# A nanobody against an archaeal rhodanese domain-containing protein

Target, a rhodanese domain-containing protein from Archaea: MIKHWRATLKLLSSLGKSEEFEWSEITVDELFERVNSDQPPLLIDVRSPKEFNEGYGHLPNARSIPVLKIESHLEDLESFKEKEIVTMCPGGGLSLVAVDILEKAGFKDVKSLKGGTDLWHQSGYPTTIPNMDEGE

Starting nanobody, numbered sequentially along the chain: DVQLVESGGGVVQPGGSLRLSCVASGYTVSRLNVGWYRQAPGKEREKVAHIITDGSAYYADSAKGRFTISRDESKNTVYLQMNSLRPEDTAAYYCRAHRANRYPSYWGQGTLVTVSS

All structures and binding effects described here come from computation, and none has been measured.

## CDR3 around the target's Phe32 and Pro60

R96K in the binder likely gives a far poorer design than the starting nanobody. Arg96, in CDR3, lies against the target's Phe32 and forms a salt bridge with its Glu33. With lysine there, no reliable binding pose emerges. Lysine keeps the positive charge but lacks arginine's flat guanidinium group, so charge alone seems insufficient.

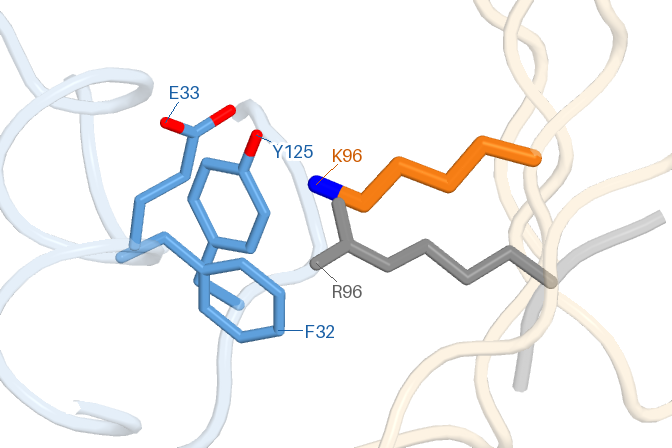
R96K beside the target's Phe32, Glu33 and Tyr125, with the old side chain in gray, the new one in orange and target residues in blue. Dashes in these pictures mark polar contacts in a single prediction; the text counts only contacts that most of the models share.

For R96K together with N101L, the prediction is a large setback. The binder's Asn101, also in CDR3, rests on the target's Asp133 and hydrogen bonds to its backbone. Leucine has no polar group to offer, and the mutant cannot be placed with confidence. Since R96K does as much alone, this says little about leucine.

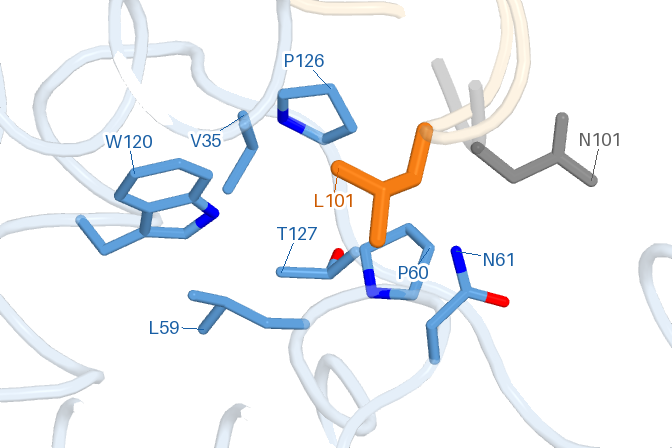
N101L laid onto the earlier design's pose, with target residues including Pro60, Trp120, Pro126 and Thr127.

N101R with Y103N appears, in the model, to impair binding severely. The binder's Tyr103 sits among the target's Val35, Pro60, Trp120 and Pro126, hydrogen bonding to the backbone of Pro60 and, through its own backbone, to Asn36. Asparagine is small and polar for such hydrophobic surroundings, while arginine at 101 adds length and charge. The pose becomes uncertain, and either replacement could be responsible. The starting nanobody remains the best design so far.

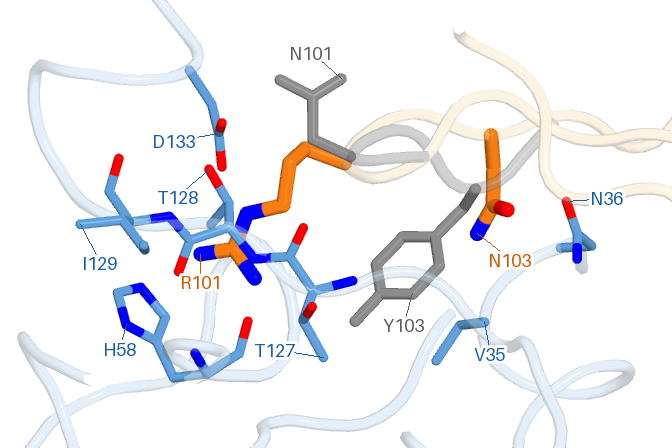
Y103N and N101R laid onto the earlier design's pose, near target residues including Val35, Asn36, Thr127 and Asp133.

## CDR2 at the target's Gln122

The Y58Q mutant, set against the best design so far, is predicted to bind more strongly. Tyr58, in CDR2, only grazes the target's Gln122, whereas glutamine lies against it and hydrogen bonds to its backbone. The flexible amide may reach that backbone more easily than a rigid ring does. Although the binder's Arg31, in CDR1, loses its salt bridge with the target's Glu136, Y58Q is carried forward.

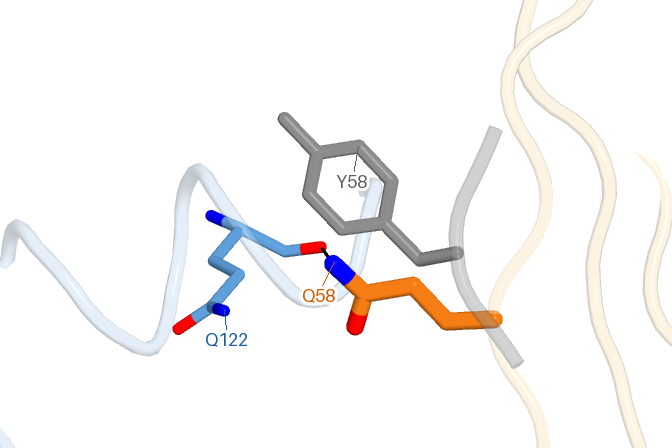
Y58Q beside the target's Gln122.

## CDR3 beside the target's Phe32 to Asn36, with CDR2

S105E is computed to be a sharp regression from the best design so far. The binder's Ser105, late in CDR3, touches the target's Phe32. Glutamate is longer and negatively charged, and this mutant has no dependable pose. The contacts do not reveal why, and the Y58Q design stays.

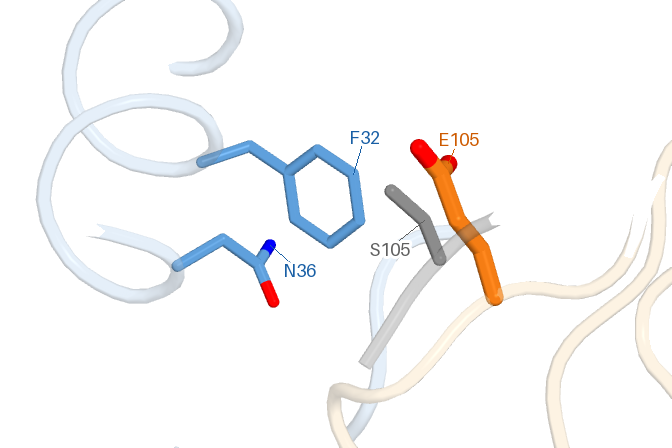
S105E near the target's Phe32 and Asn36.

The mutant combining R102Y and S105Y is expected to bind more strongly than the best design so far. At binder position 102 in CDR3, arginine and tyrosine alike just brush the target's Pro126. Tyr105 extends serine's contact with the target's Phe32 to Glu33 and Asn36, and hydrogen bonds to Glu33, as suits a broad ring with a polar tip.

Elsewhere, the binder's His50 gains a hydrogen bond to the backbone of the target's Gln122, and its Tyr103 reaches Phe32. The binder's Gln58 loses its bond to Gln122, and its Lys47 loses one to the target's Tyr125. Position 105 changes more visibly, but neither replacement can be credited alone. Both are carried forward.

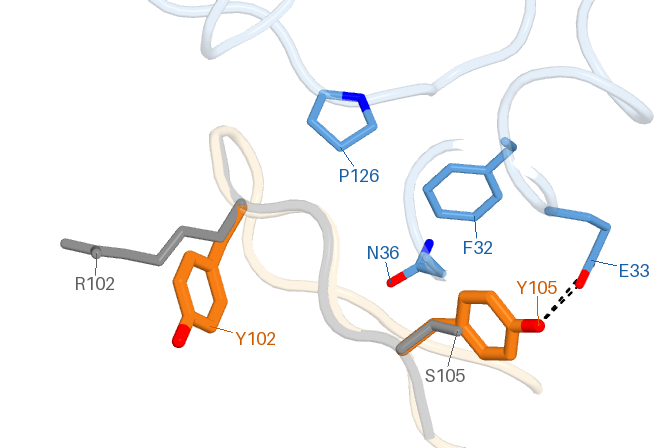
S105Y and R102Y with the target's Phe32, Glu33, Asn36 and Pro126.

Q58Y and Y105E together likely make a better binder than the best design so far. The restored Tyr58 rests on the target's Gln122, as glutamine did. Glu105 keeps only the contact with the target's Phe32. The binder's Arg31 regains its salt bridge with Glu136, while its Asn33 and Ile52 settle against the target's Gly124 and His121. Meanwhile, the binder's Arg96 loses its packing on Phe32 and its salt bridge with Glu33, and its Ala100 loses a backbone hydrogen bond with the target's Thr127.

Both replacements are kept, and the gain may reflect a resettling of the wider interface. Glu105 fares badly alongside Gln58 and Arg102 but is accepted alongside Tyr58 and Tyr102, so its effect seems to depend on the rest of the binder.

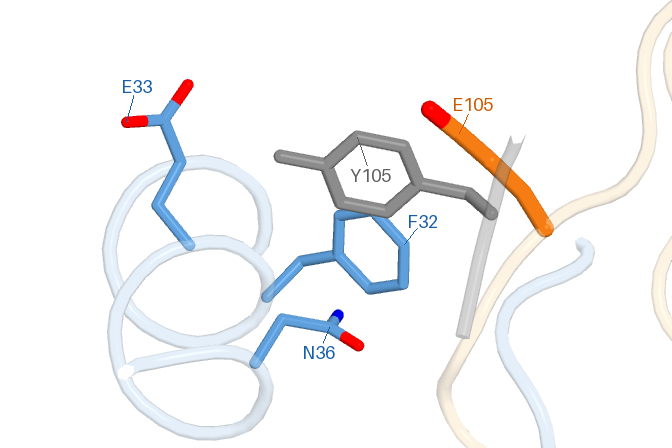
Y105E with the target's Phe32, Glu33 and Asn36.

## CDR3 at the target's Val35, Pro60 and Trp120

Y58F with Y103H amounts to a major predicted setback. In the best design so far, the binder's Tyr58 rests on the target's Gln122, and its Tyr103 lies against Val35, Pro60 and Trp120 while hydrogen bonding to the Pro60 backbone. Phenylalanine removes the hydroxyl at 58, and histidine puts a smaller, more polar ring at 103. No convincing pose is found, and the two effects cannot be separated.

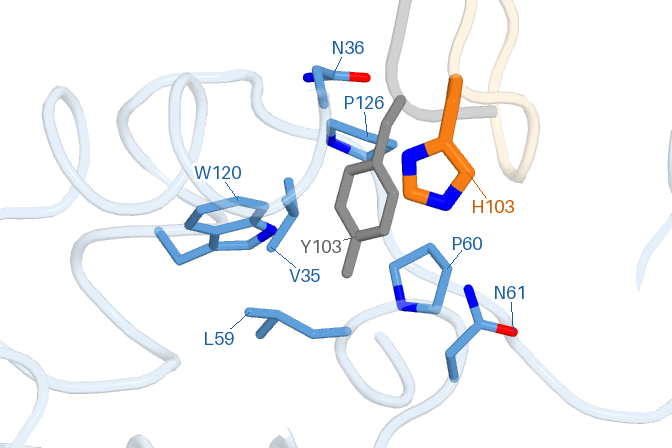
Y103H among target residues including Val35, Pro60, Trp120 and Pro126.

Y103N alone appears to impair modelled binding greatly, leaving the nanobody without a trustworthy pose. This isolates binder position 103. Asparagine can form hydrogen bonds, but is probably too short to cover the target's Val35 and Trp120 and also reach the Pro60 backbone.

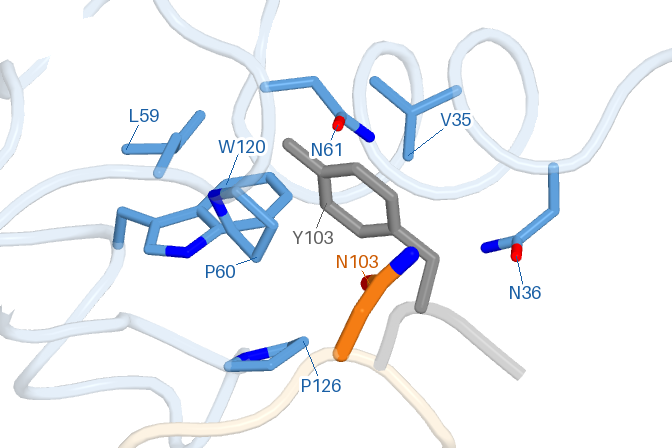
Y103N with target residues including Val35, Asn36, Pro60 and Trp120.

The Y103L and P104I mutant is predicted to be a much weaker binder than the best design so far. Leucine stays hydrophobic but gives up the ring and hydroxyl that Tyr103 presents to the target. The binder's Pro104 has only a glancing contact with the target's Asn36, though its rigidity may help shape CDR3. The model cannot settle on a pose, and either replacement may contribute.

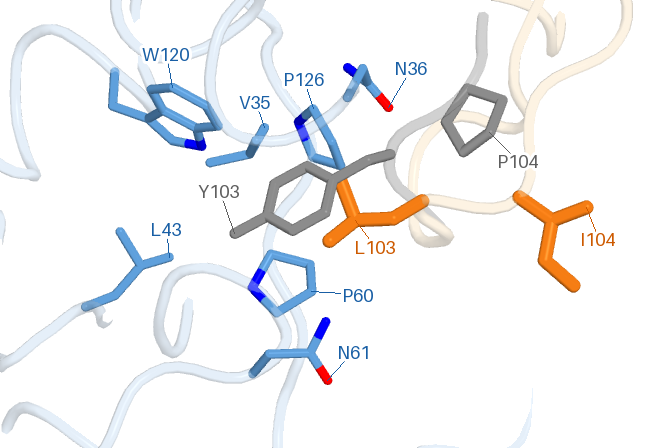
Y103L and P104I near target residues including Val35, Asn36, Pro60 and Trp120.

## CDR3 and CDR2 along the target's Phe32 and Gln122 to Pro126

R96H is computed to be a steep regression from the best design so far. The binder's Arg96 now only skims the target's Phe32 and Tyr125, yet the shorter, mostly neutral histidine leaves the pose in doubt. Such light contacts do not explain the result. Arginine may instead support the conformation of CDR3.

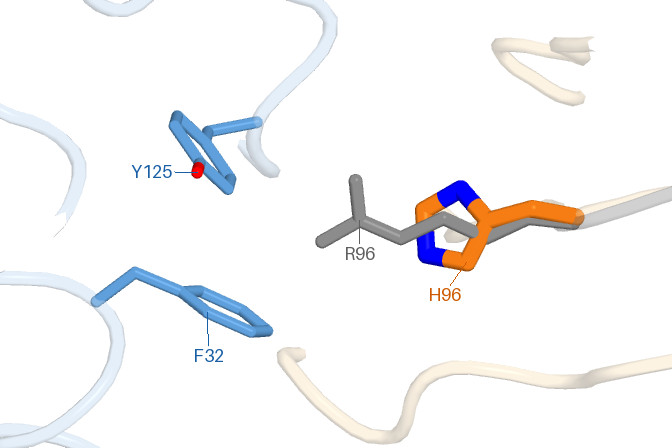
R96H laid onto the earlier design's pose, beside the target's Phe32 and Tyr125.

The Y58F and R96G mutant will presumably bind far more weakly than the best design so far. Phe58 rests on the target's Gln122 as tyrosine does, while Gly96 makes no lasting contact. The binder's Arg31 switches its salt bridge from the target's Glu136 to Glu134, and its Ala100 leaves Asp133. A looser CDR3 would fit the other results at position 96, but Y58F is never tested alone and cannot be cleared.

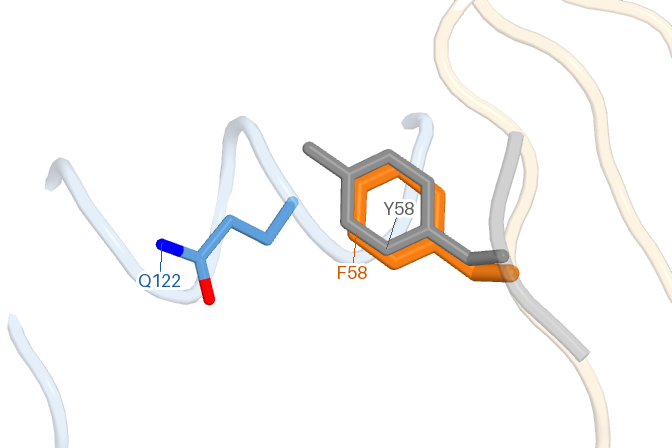
Y58F beside the target's Gln122.

## CDR3 on either side of the target's Pro126

H98F with Y103F likely yields a far poorer binder than the best design so far. His98, in CDR3, lies against the target's Phe32, Tyr125 and Pro126, and phenylalanine keeps these contacts while adding Gly124. Phe103 still meets the target's Val35, Pro60 and Trp120, but has no hydroxyl and loses the hydrogen bond to Pro60. The binder's Arg31 also loses its salt bridge with Glu136. Packing alone seems insufficient, though the cost cannot be assigned to one ring.

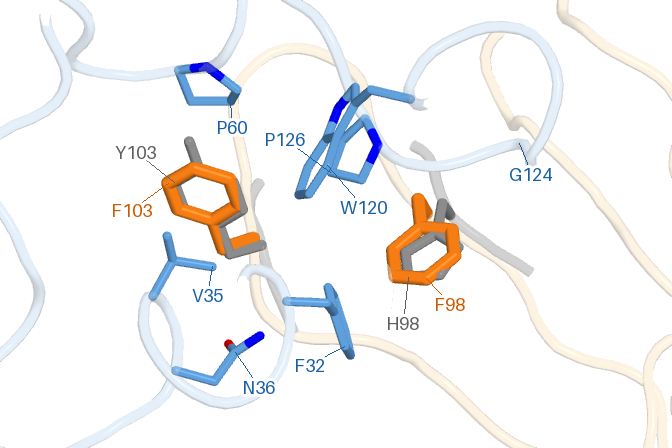
Y103F and H98F among target residues including Phe32, Val35, Pro60, Trp120 and Pro126.

For Y103I, the forecast is a large setback, with no credible pose. Branched, nonpolar isoleucine can supply neither tyrosine's flat face nor its side-chain hydrogen bond to the target's Pro60. Together with Y103N, this suggests that the site needs size and a polar tip at once.

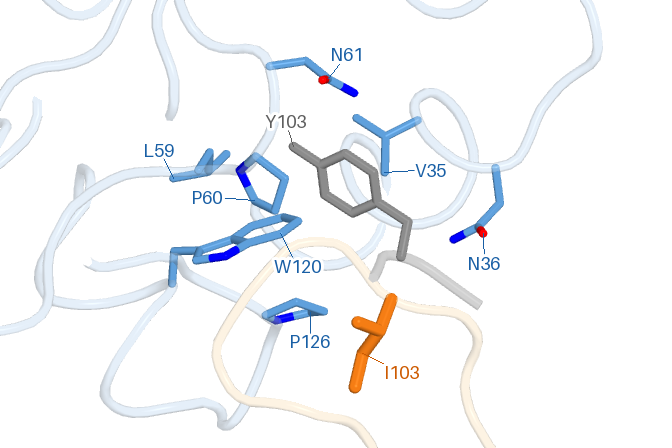
Y103I laid onto the earlier design's pose, with target residues including Val35, Pro60 and Trp120.

H98I appears to impair predicted binding heavily. Isoleucine touches the target's Phe32, Tyr125 and Pro126 just as histidine does, but the pose shifts. The binder's Arg31 loses its salt bridge with Glu136, its Ala100 leaves Asp133, and its Asn101 loses a backbone hydrogen bond with Thr127. Histidine's flat, polar ring may position the loop in a way that a purely hydrophobic side chain does not.

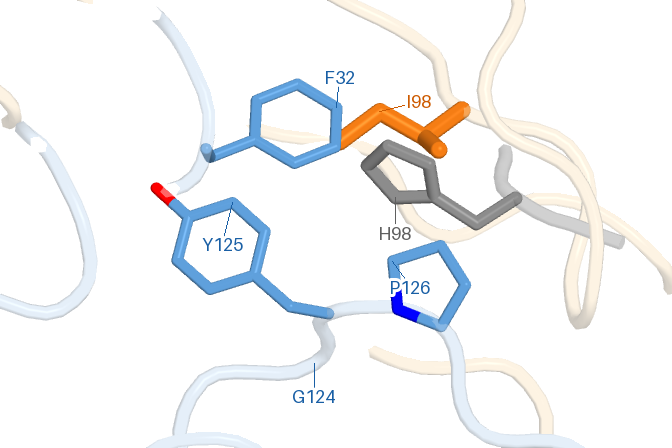
H98I with the target's Phe32, Gly124, Tyr125 and Pro126.

## What the target wants from a binder

The best design overall comes from the Q58Y and Y105E mutant. With position 58 back to tyrosine, it differs from the start only by R102Y and S105E. It is predicted to bind far better than the start, and its interface is modelled with confidence.

Final nanobody: DVQLVESGGGVVQPGGSLRLSCVASGYTVSRLNVGWYRQAPGKEREKVAHIITDGSAYYADSAKGRFTISRDESKNTVYLQMNSLRPEDTAAYYCRAHRANYYPEYWGQGTLVTVSS

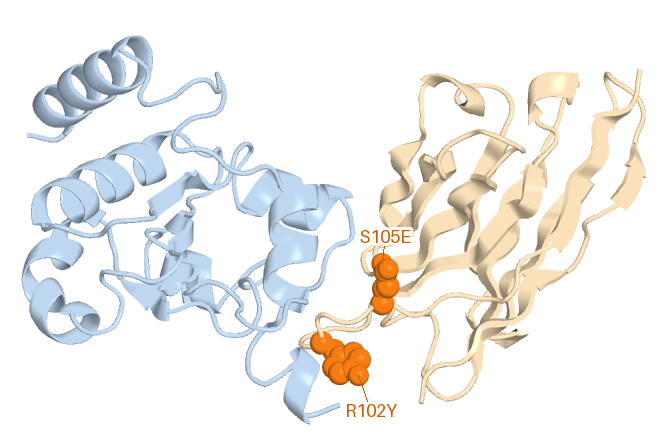
The final complex, with the target in pale blue, the binder in pale orange and side chains that differ from the start as orange spheres.

The predictions favor a binder anchored by CDR3. Position 103 wants tyrosine, with a ring against the target's Val35, Pro60 and Trp120 and a hydrogen bond to the Pro60 backbone. Position 98 favors histidine against Phe32, Tyr125 and Pro126, and position 96 favors arginine even when its direct contacts are slight.

Around this core, the modelled binder uses polar side chains at Asn33, Lys47 and His50 to hydrogen bond to the target's backbone from Gln122 to Gly124. The binder's Ile52 and Tyr58 cover the target's His121 and Gln122, its Arg31 pairs with Glu136, and its Ala100 and Asn101 meet Asp133, Thr127 and Thr128. Of these positions, only 58 is varied alone.

The predicted gains involve binder positions 58, 102 and 105, which are best judged in combination. Tyr58, Tyr102 and Glu105 form the most favored set tried. The predictions argue against shrinking Tyr103, making His98 purely hydrophobic, replacing Arg96 even with lysine, or transferring Glu105 to another background unchecked.